# Designing a minibinder against a DUF1857 family protein from Neisseriaceae

Target sequence: MQFEHLVAVNQPGNPGLRALTRDELWRGLLRRALSALDFVESLETDVEHEAGEGYSERSWGYGNFEVRVRIEHAAPDTIVVRTHPLPDDEGGRLTITVEEPEAGHLFVRFAYLTPLPEGVVDGVDVAAYLRSAYRDTDVAIIRRIREMVEAGEL

Starting binder: MEEEVFKVVEAIKGWGPYYRLKILLILAQSVHEMIEEGELSEEEEEEAKRVKKALVKIIKEEYEKIRQ

A model of the two together, with the target as the first chain:
């Protein structure tokens, strides 16, 4: 299935929400990509196998289960995460794009291309539920970046 | 939440084990982030914690099925 979410980063007129600069947002997104242990609860290991200008080849370990990923990044606005194939999962792609249509109005687009099945199974629209779950994690990435900036950890 | 999440878990039980594990991991992360956001009522938070704990248990069982 193929889908995307657009997340508003700054909410002008919301005094309870600290605005992020473009640099803070970019550093946070890159941190999520290259140090995923800080963001993903179930992740136990994050091993870099190779890196160079604008890319990193990594393995993300979830106990006895590993996913190999290639992360490509182009400052100031684009990250692409590609998961390598598994025996019954051909892999996928996440494209993260920083958008600023007006100064200080920051958005992040999370675009997914995943081979996950679509359709209703036993009266359950699994794909719709998964899109909702992915959205929750995307929104949480921005919240976590803001929290880390406020704590001086970025 | 609890009923809906477990309907998904049941609906995918015939899928490939790597697909199922991927789905279970994203569901667990989504529930975890709902708890961390702090917008849930006390009752909703207790439910979410039960759901997360159950998902983590299922995920561990899936590791054993695909470990070769």

All structures and binding outcomes here were predicted from modeled interfaces, and none was measured.

## 1. Ser30→Gln/Glu37→Ala

On the binder's second helix, Ser30 lay against target Ala133 and hydrogen-bonded to Asp136, while Glu37 rested on target Arg143. What these replacements did, basically, was sharply reduce predicted binding. No reliable bound structure emerged. Glutamine may have been too long for serine's spot, but this candidate alone could not separate the two changes.

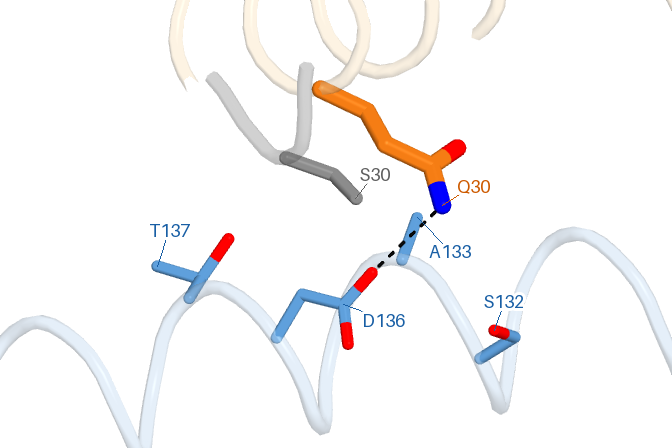
Ser30→Gln near target Ala133 and Asp136, with the old side chain in gray, the new one in orange and target residues in blue. Only one of the repeated predictions is pictured each time, with dashes for its possible hydrogen bonds; the description keeps to bonds found in a majority of the models.

## 2. Tyr19→Lys/Leu21→Ile

Also on the second helix, Tyr19 hydrogen-bonded to the backbone of target Asp88 and touched Asp88, Asp89, Pro115 and Leu116. Binder Leu21 sat on target Phe65. For the binder carrying both replacements, predicted association was strongly favored over the starting design, making it the current lead.

Lys19 bonded to target Asp88 through its own backbone, hydrogen-bonded to the backbone of Pro115 and still touched Leu116. Binder Ile21 stayed on Phe65. A positive charge probably suited this acidic loop, though neither replacement was tested alone.

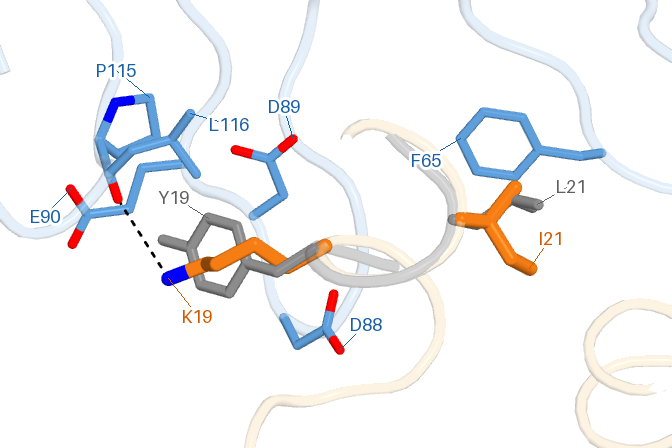
Tyr19→Lys/Leu21→Ile with target Phe65, Asp88, Asp89, Pro115 and Leu116.

## 3. Lys7→Leu

Lys7, on the binder's first helix, leaned on Val124 in a target loop. Leucine here, compared with the current lead, produced much looser predicted binding and no trustworthy placement on the target. A hydrophobic residue might seem a natural partner for valine, but lysine's slender chain and small charged tip apparently supplied something more.

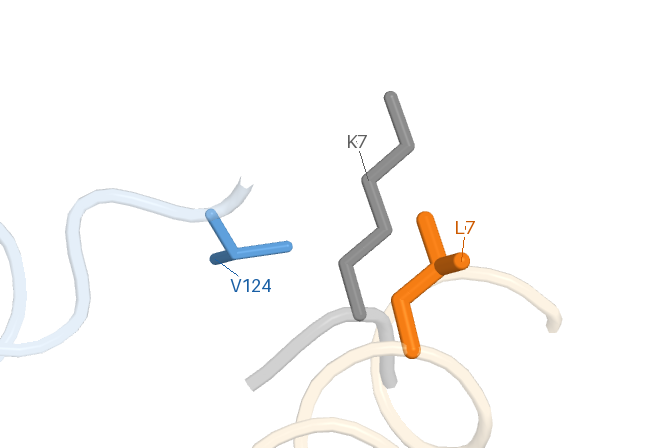
Lys7→Leu beside target Val124, overlaid on the earlier design's pose.

## 4. Ser30→Asp/Glu36→Asp

Binder Ser30 was the hydrogen-bond partner of target Asp136, whereas Glu36, further along the same helix, only grazed target Arg143. This pair cut predicted binding drastically, leaving the binding mode unresolved. Aspartate at 30 would put a negative charge beside target Asp136. With glutamine also in a losing candidate, a small hydroxyl looked preferable, although both tests included another replacement.

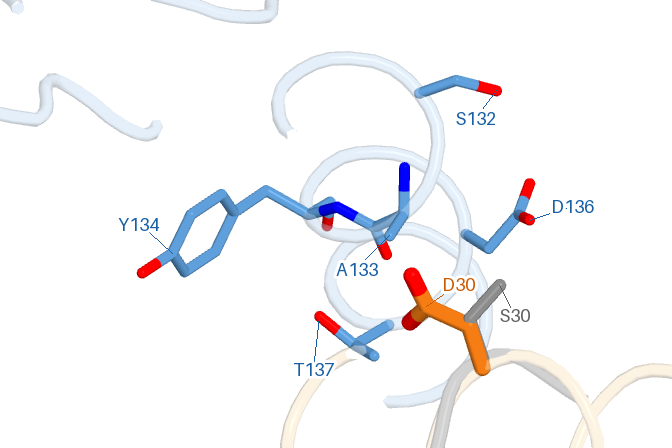
Ser30→Asp near target Ala133 and Asp136, overlaid on the earlier pose.

## 5. Pro17→Val/Arg67→Phe

Pro17, early in the binder's second helix, brushed target Asp88, and Arg67, on the third, brushed target Asn64. With these replacements, modeled association was heavily disfavored relative to the current lead, and no dependable complex appeared. Such faint contacts did not explain the loss. Proline may have helped start the helix, or phenylalanine may have suited the polar edge poorly.

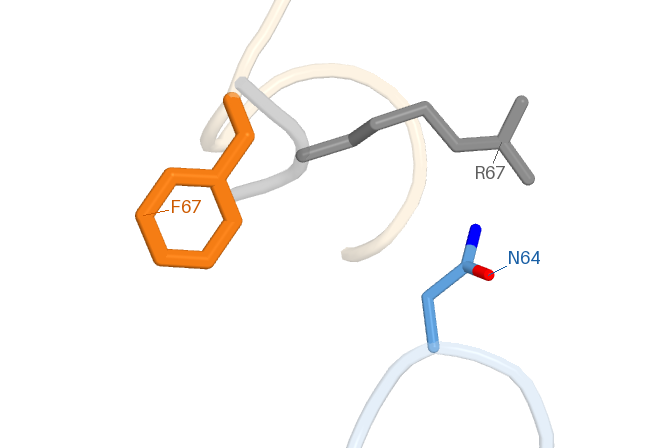
Arg67→Phe beside target Asn64, overlaid on the earlier pose.

## 6. Ile12→Met/Gly16→Tyr

Ile12, on the binder's first helix, touched target Val126. Gly16, in the following loop, had only glancing contact with target Asp88. Against the current lead, this candidate gave far weaker predicted binding, with no clear docking position. Glycine permits turns that other residues resist, so tyrosine may have strained or crowded the loop, though methionine could also have contributed.

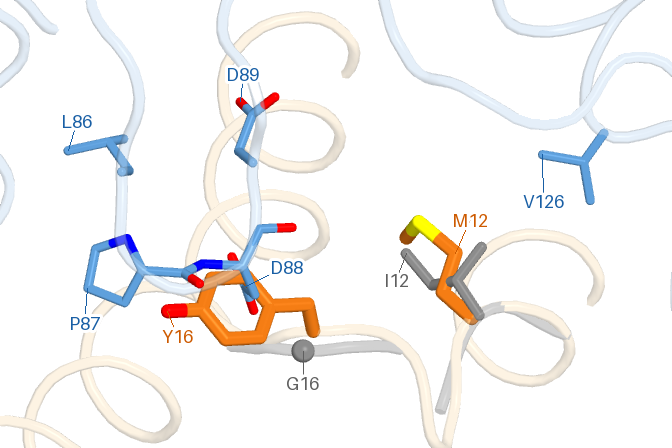
Ile12→Met/Gly16→Tyr near target Val126 and Leu86 through Asp89, overlaid on the earlier pose.

## 7. Ile26→Leu

Ile26, midway along the binder's second helix, packed against Ala133, Tyr134 and Thr137 on a target helix. What leucine did, basically, was boost predicted binding, and this candidate became the current lead.

Leu26 kept target Ala133 and Tyr134 but let go of Thr137. Elsewhere, binder Leu27 gained contact with target Tyr129, while binder Ile12 lost Val126. Leucine branches further from the backbone and favors helices more than isoleucine, so it probably seated more comfortably.

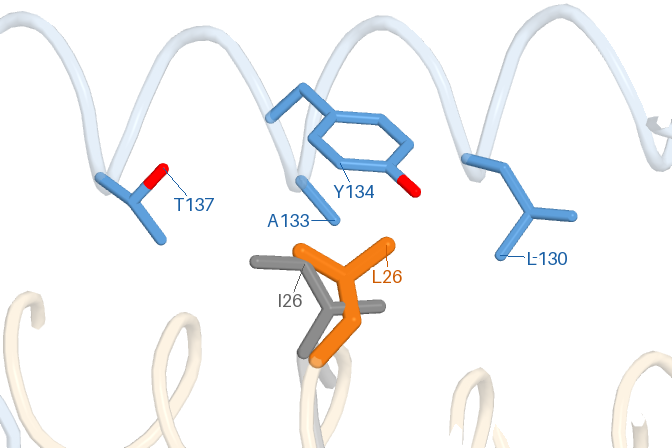
Ile26→Leu among target Leu130, Ala133, Tyr134 and Thr137.

## 8. Glu4→Asp/Glu33→Lys

Glu4, on the binder's first helix, touched target Tyr129. Glu33, on the second, lay against target Ala140 and formed a salt bridge with Arg143. For this candidate, predicted association was disfavored relative to the current lead.

Asp4 still reached Tyr129. Lys33 kept Ala140 and hydrogen-bonded to the backbone of target Phe39, but the salt bridge was gone. Placing a positive charge near arginine was the likelier cost, though the aspartate was not tested separately.

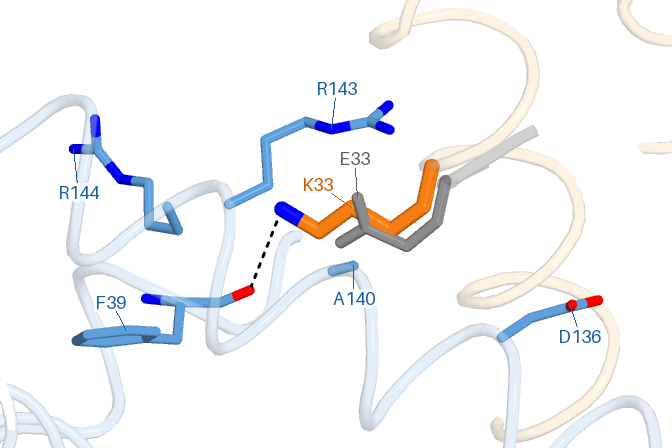
Glu33→Lys with target Phe39, Ala140 and Arg143.

## 9. Lys7→Ala

In the current lead, binder Lys7 touched target Val124 and also hydrogen-bonded to the backbone of Asp122. Alanine produced much looser modeled binding, and the binder could not be placed with confidence. A methyl group could supply neither lysine's reach nor its hydrogen bond, and leucine had also lacked that polar tip.

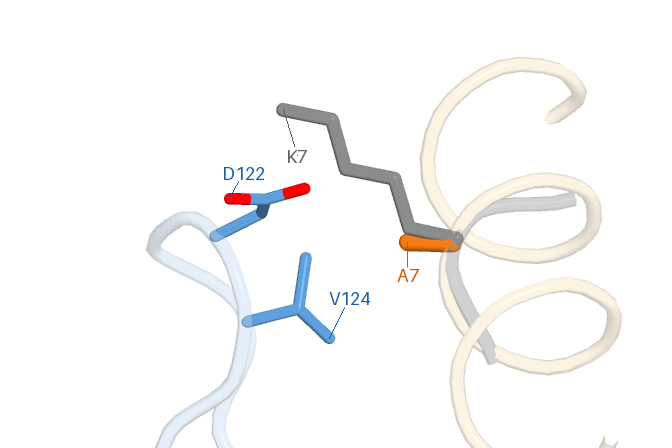
Lys7→Ala near target Asp122 and Val124, overlaid on the earlier pose.

## 10. Leu26→Ile/His32→Leu

On the binder's second helix, Leu26 contacted target Ala133 and Tyr134, and His32 rested on target Glu41. Together these replacements lowered predicted binding.

Ile26 regained target Thr137 and Leu32 stayed on Glu41, while binder Gln29 lost target Val40. The result agreed with the preference for leucine in candidate 7. Putting a greasy side chain against glutamate may have added to the cost.

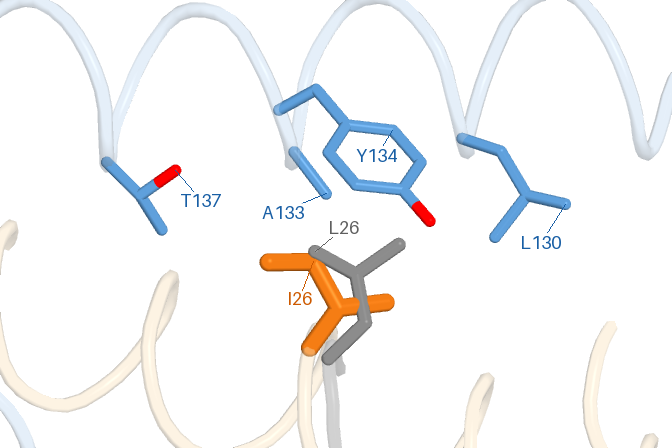
Leu26→Ile among target Leu130, Ala133, Tyr134 and Thr137.

## 11. Lys19→Glu/Ile23→Phe

Binder Lys19 lay against target Asp88 and Asp89, bonding to Asp88 through its own backbone. Ile23, a helical turn later, touched target Leu130. With this pair, computed association was strongly disfavored relative to the current lead, and no credible complex was obtained. Glutamate was probably repelled by the aspartates, and phenylalanine may have been too bulky. Either could have been enough.

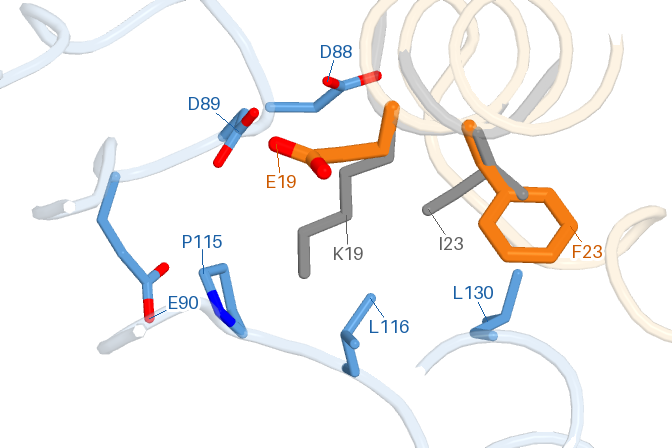
Lys19→Glu/Ile23→Phe near target Asp88, Asp89 and Leu130, overlaid on the earlier pose.

## 12. Lys7→Arg

This replacement kept the positive charge of binder Lys7, which contacted target Val124 and the Asp122 backbone. Compared with the current lead, it produced far looser predicted binding and an uncertain placement. Charge alone was evidently insufficient. Arginine's broad, flat tip may have fitted the loop poorly, but without a reliable structure that remained a guess.

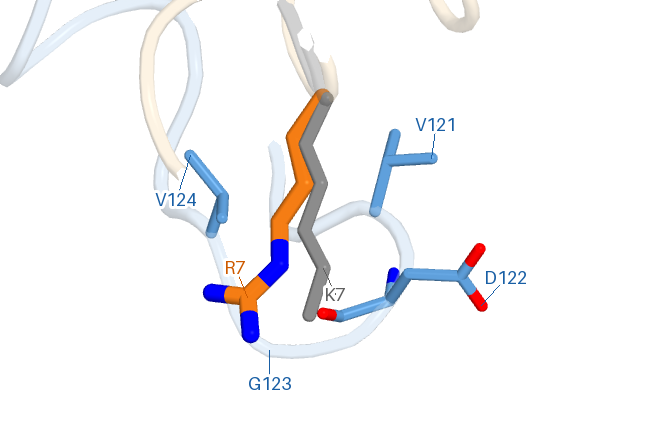
Lys7→Arg near target Val121 through Val124, overlaid on the earlier pose.

## 13. Leu25→Ile/Leu26→Met

Binder Leu25 packed against the target's strand residues Tyr62 and Phe65, and its neighbor Leu26 against target Ala133 and Tyr134. What the pair did, basically, was weaken predicted binding.

Both positions kept their partners, and Met26 added target Leu130. However, binder Gln29 lost its hydrogen bond to the backbone of target Phe39, and binder Glu4 left Tyr129. The altered shapes may have nudged the helix, though the responsible replacement could not be singled out.

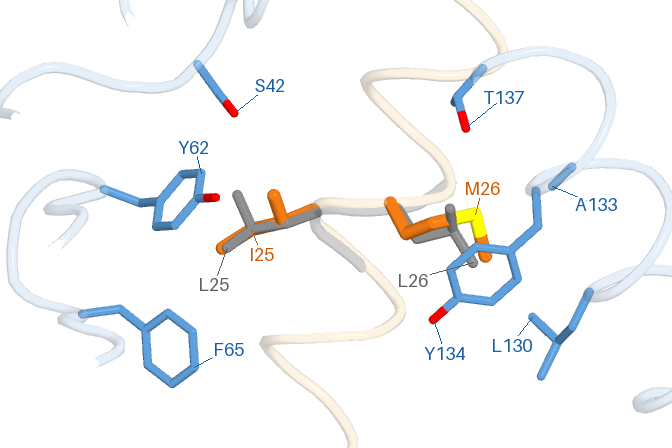
Leu25→Ile/Leu26→Met with target Tyr62, Phe65, Leu130, Ala133 and Tyr134.

## 14. Tyr63→Gln/Arg67→Ala

On the binder's third helix, Tyr63 lay along target Tyr62 through Phe65 and hydrogen-bonded to the Tyr62 backbone. Binder Arg67 touched target Asn64 and bonded to its backbone. For the binder carrying these replacements, predicted association was favored over the current lead, so both were carried forward.

Gln63 preserved the bond to Tyr62 and the contact with Phe65, while Ala67 simply touched Asn64. Binder Lys19 regained its bond to the backbone of target Pro115. Smaller side chains may have let the helices settle better, but the credit belonged to the pair.

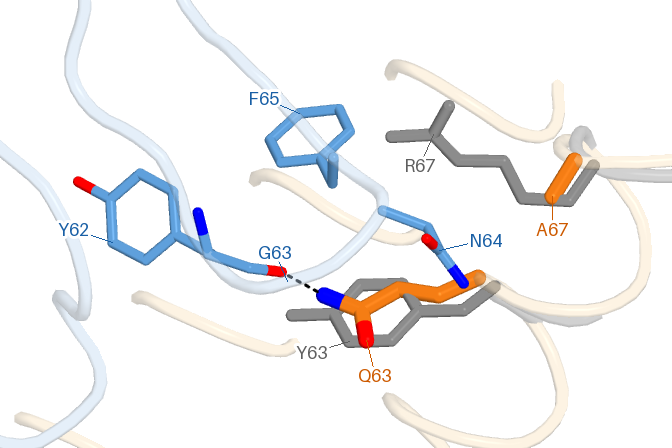
Tyr63→Gln/Arg67→Ala against target Tyr62, Gly63, Asn64 and Phe65.

## 15. Gly16→Leu/Leu25→Ala

The binder's loop residue Gly16 skimmed target Asp88, while Leu25 rested on target Tyr62 and Phe65. Relative to the current lead, this candidate produced much looser predicted binding.

Leu16 pressed on Asp88, binder Lys19 stopped packing against Asp88 and Asp89, and Ala25 had no consistent target contact. Leaving the aromatic patch uncovered and crowding the acidic loop were both plausible causes.

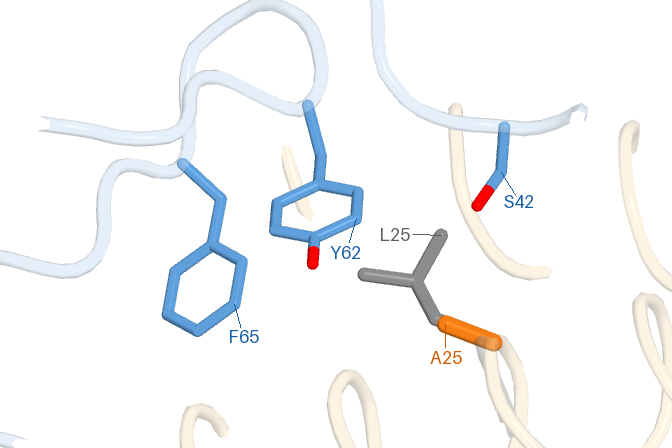
Leu25→Ala near target Ser42, Tyr62 and Phe65.

## 16. Glu37→Ala

Glu37, late in the binder's second helix, now made only marginal contact with target Arg143. What alanine did, basically, was leave predicted binding about as it was, so the current lead stayed. Ala37 grazed Arg143 too, suggesting the glutamate was dispensable. That pointed to Ser30→Gln as the main problem in candidate 1, although the binder had changed since then.

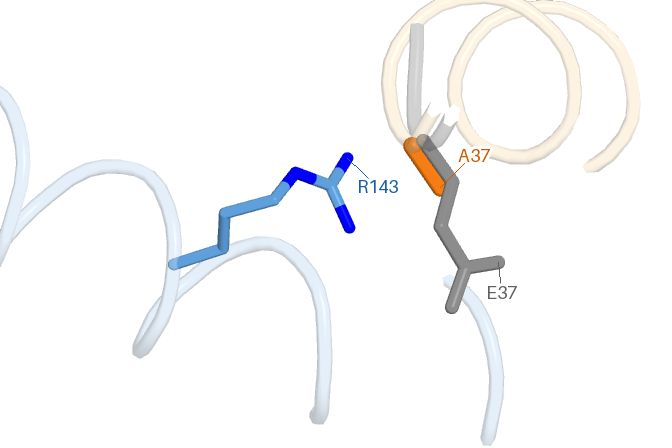
Glu37→Ala beside target Arg143.

## The best design and what this target wants

Candidate 14 was best overall, carrying Tyr19→Lys/Leu21→Ile/Ile26→Leu/Tyr63→Gln/Arg67→Ala. Its interface was confidently modeled, and its predicted binding far exceeded the starting design's.

Final binder: MEEEVFKVVEAIKGWGPYKRIKILLLLAQSVHEMIEEGELSEEEEEEAKRVKKALVKIIKEEQEKIAQ

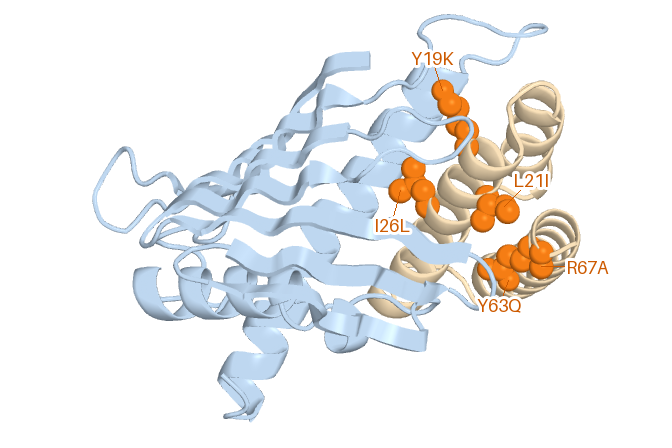
The final complex, with the target in pale blue, the binder in pale orange and side chains that differ from the start as orange spheres.

The predictions favored a hydrophobic second helix, with binder Ile21 and Leu25 on target Phe65, Ile23 on Leu116 and Leu130, and Leu26 on Ala133 and Tyr134. Leucine at 26 was the only gain traced to a single replacement. Binder Trp15 and Tyr18 added aromatic packing against the target loops, but were never varied.

Around that core, the favored designs matched the target's charges: binder Lys19 and Lys22 by Asp88 and Asp89, Glu33 by Arg143, and Lys52 by Glu41. Binder Gln29 and Gln63 hydrogen-bonded to the target backbone, and Ser30 to Asp136. Position 7 wanted lysine specifically, since leucine, alanine and arginine each sharply lowered predicted binding. Position 37 tolerated alanine.

The predictions also argued against like charges facing each other at binder positions 19, 30 and 33, bulk at 16, 23 or 30, and shrinking Leu25, though all of these warnings came from paired replacements. Overall, they favored well-fitted side chains over ones that merely touched more of the target.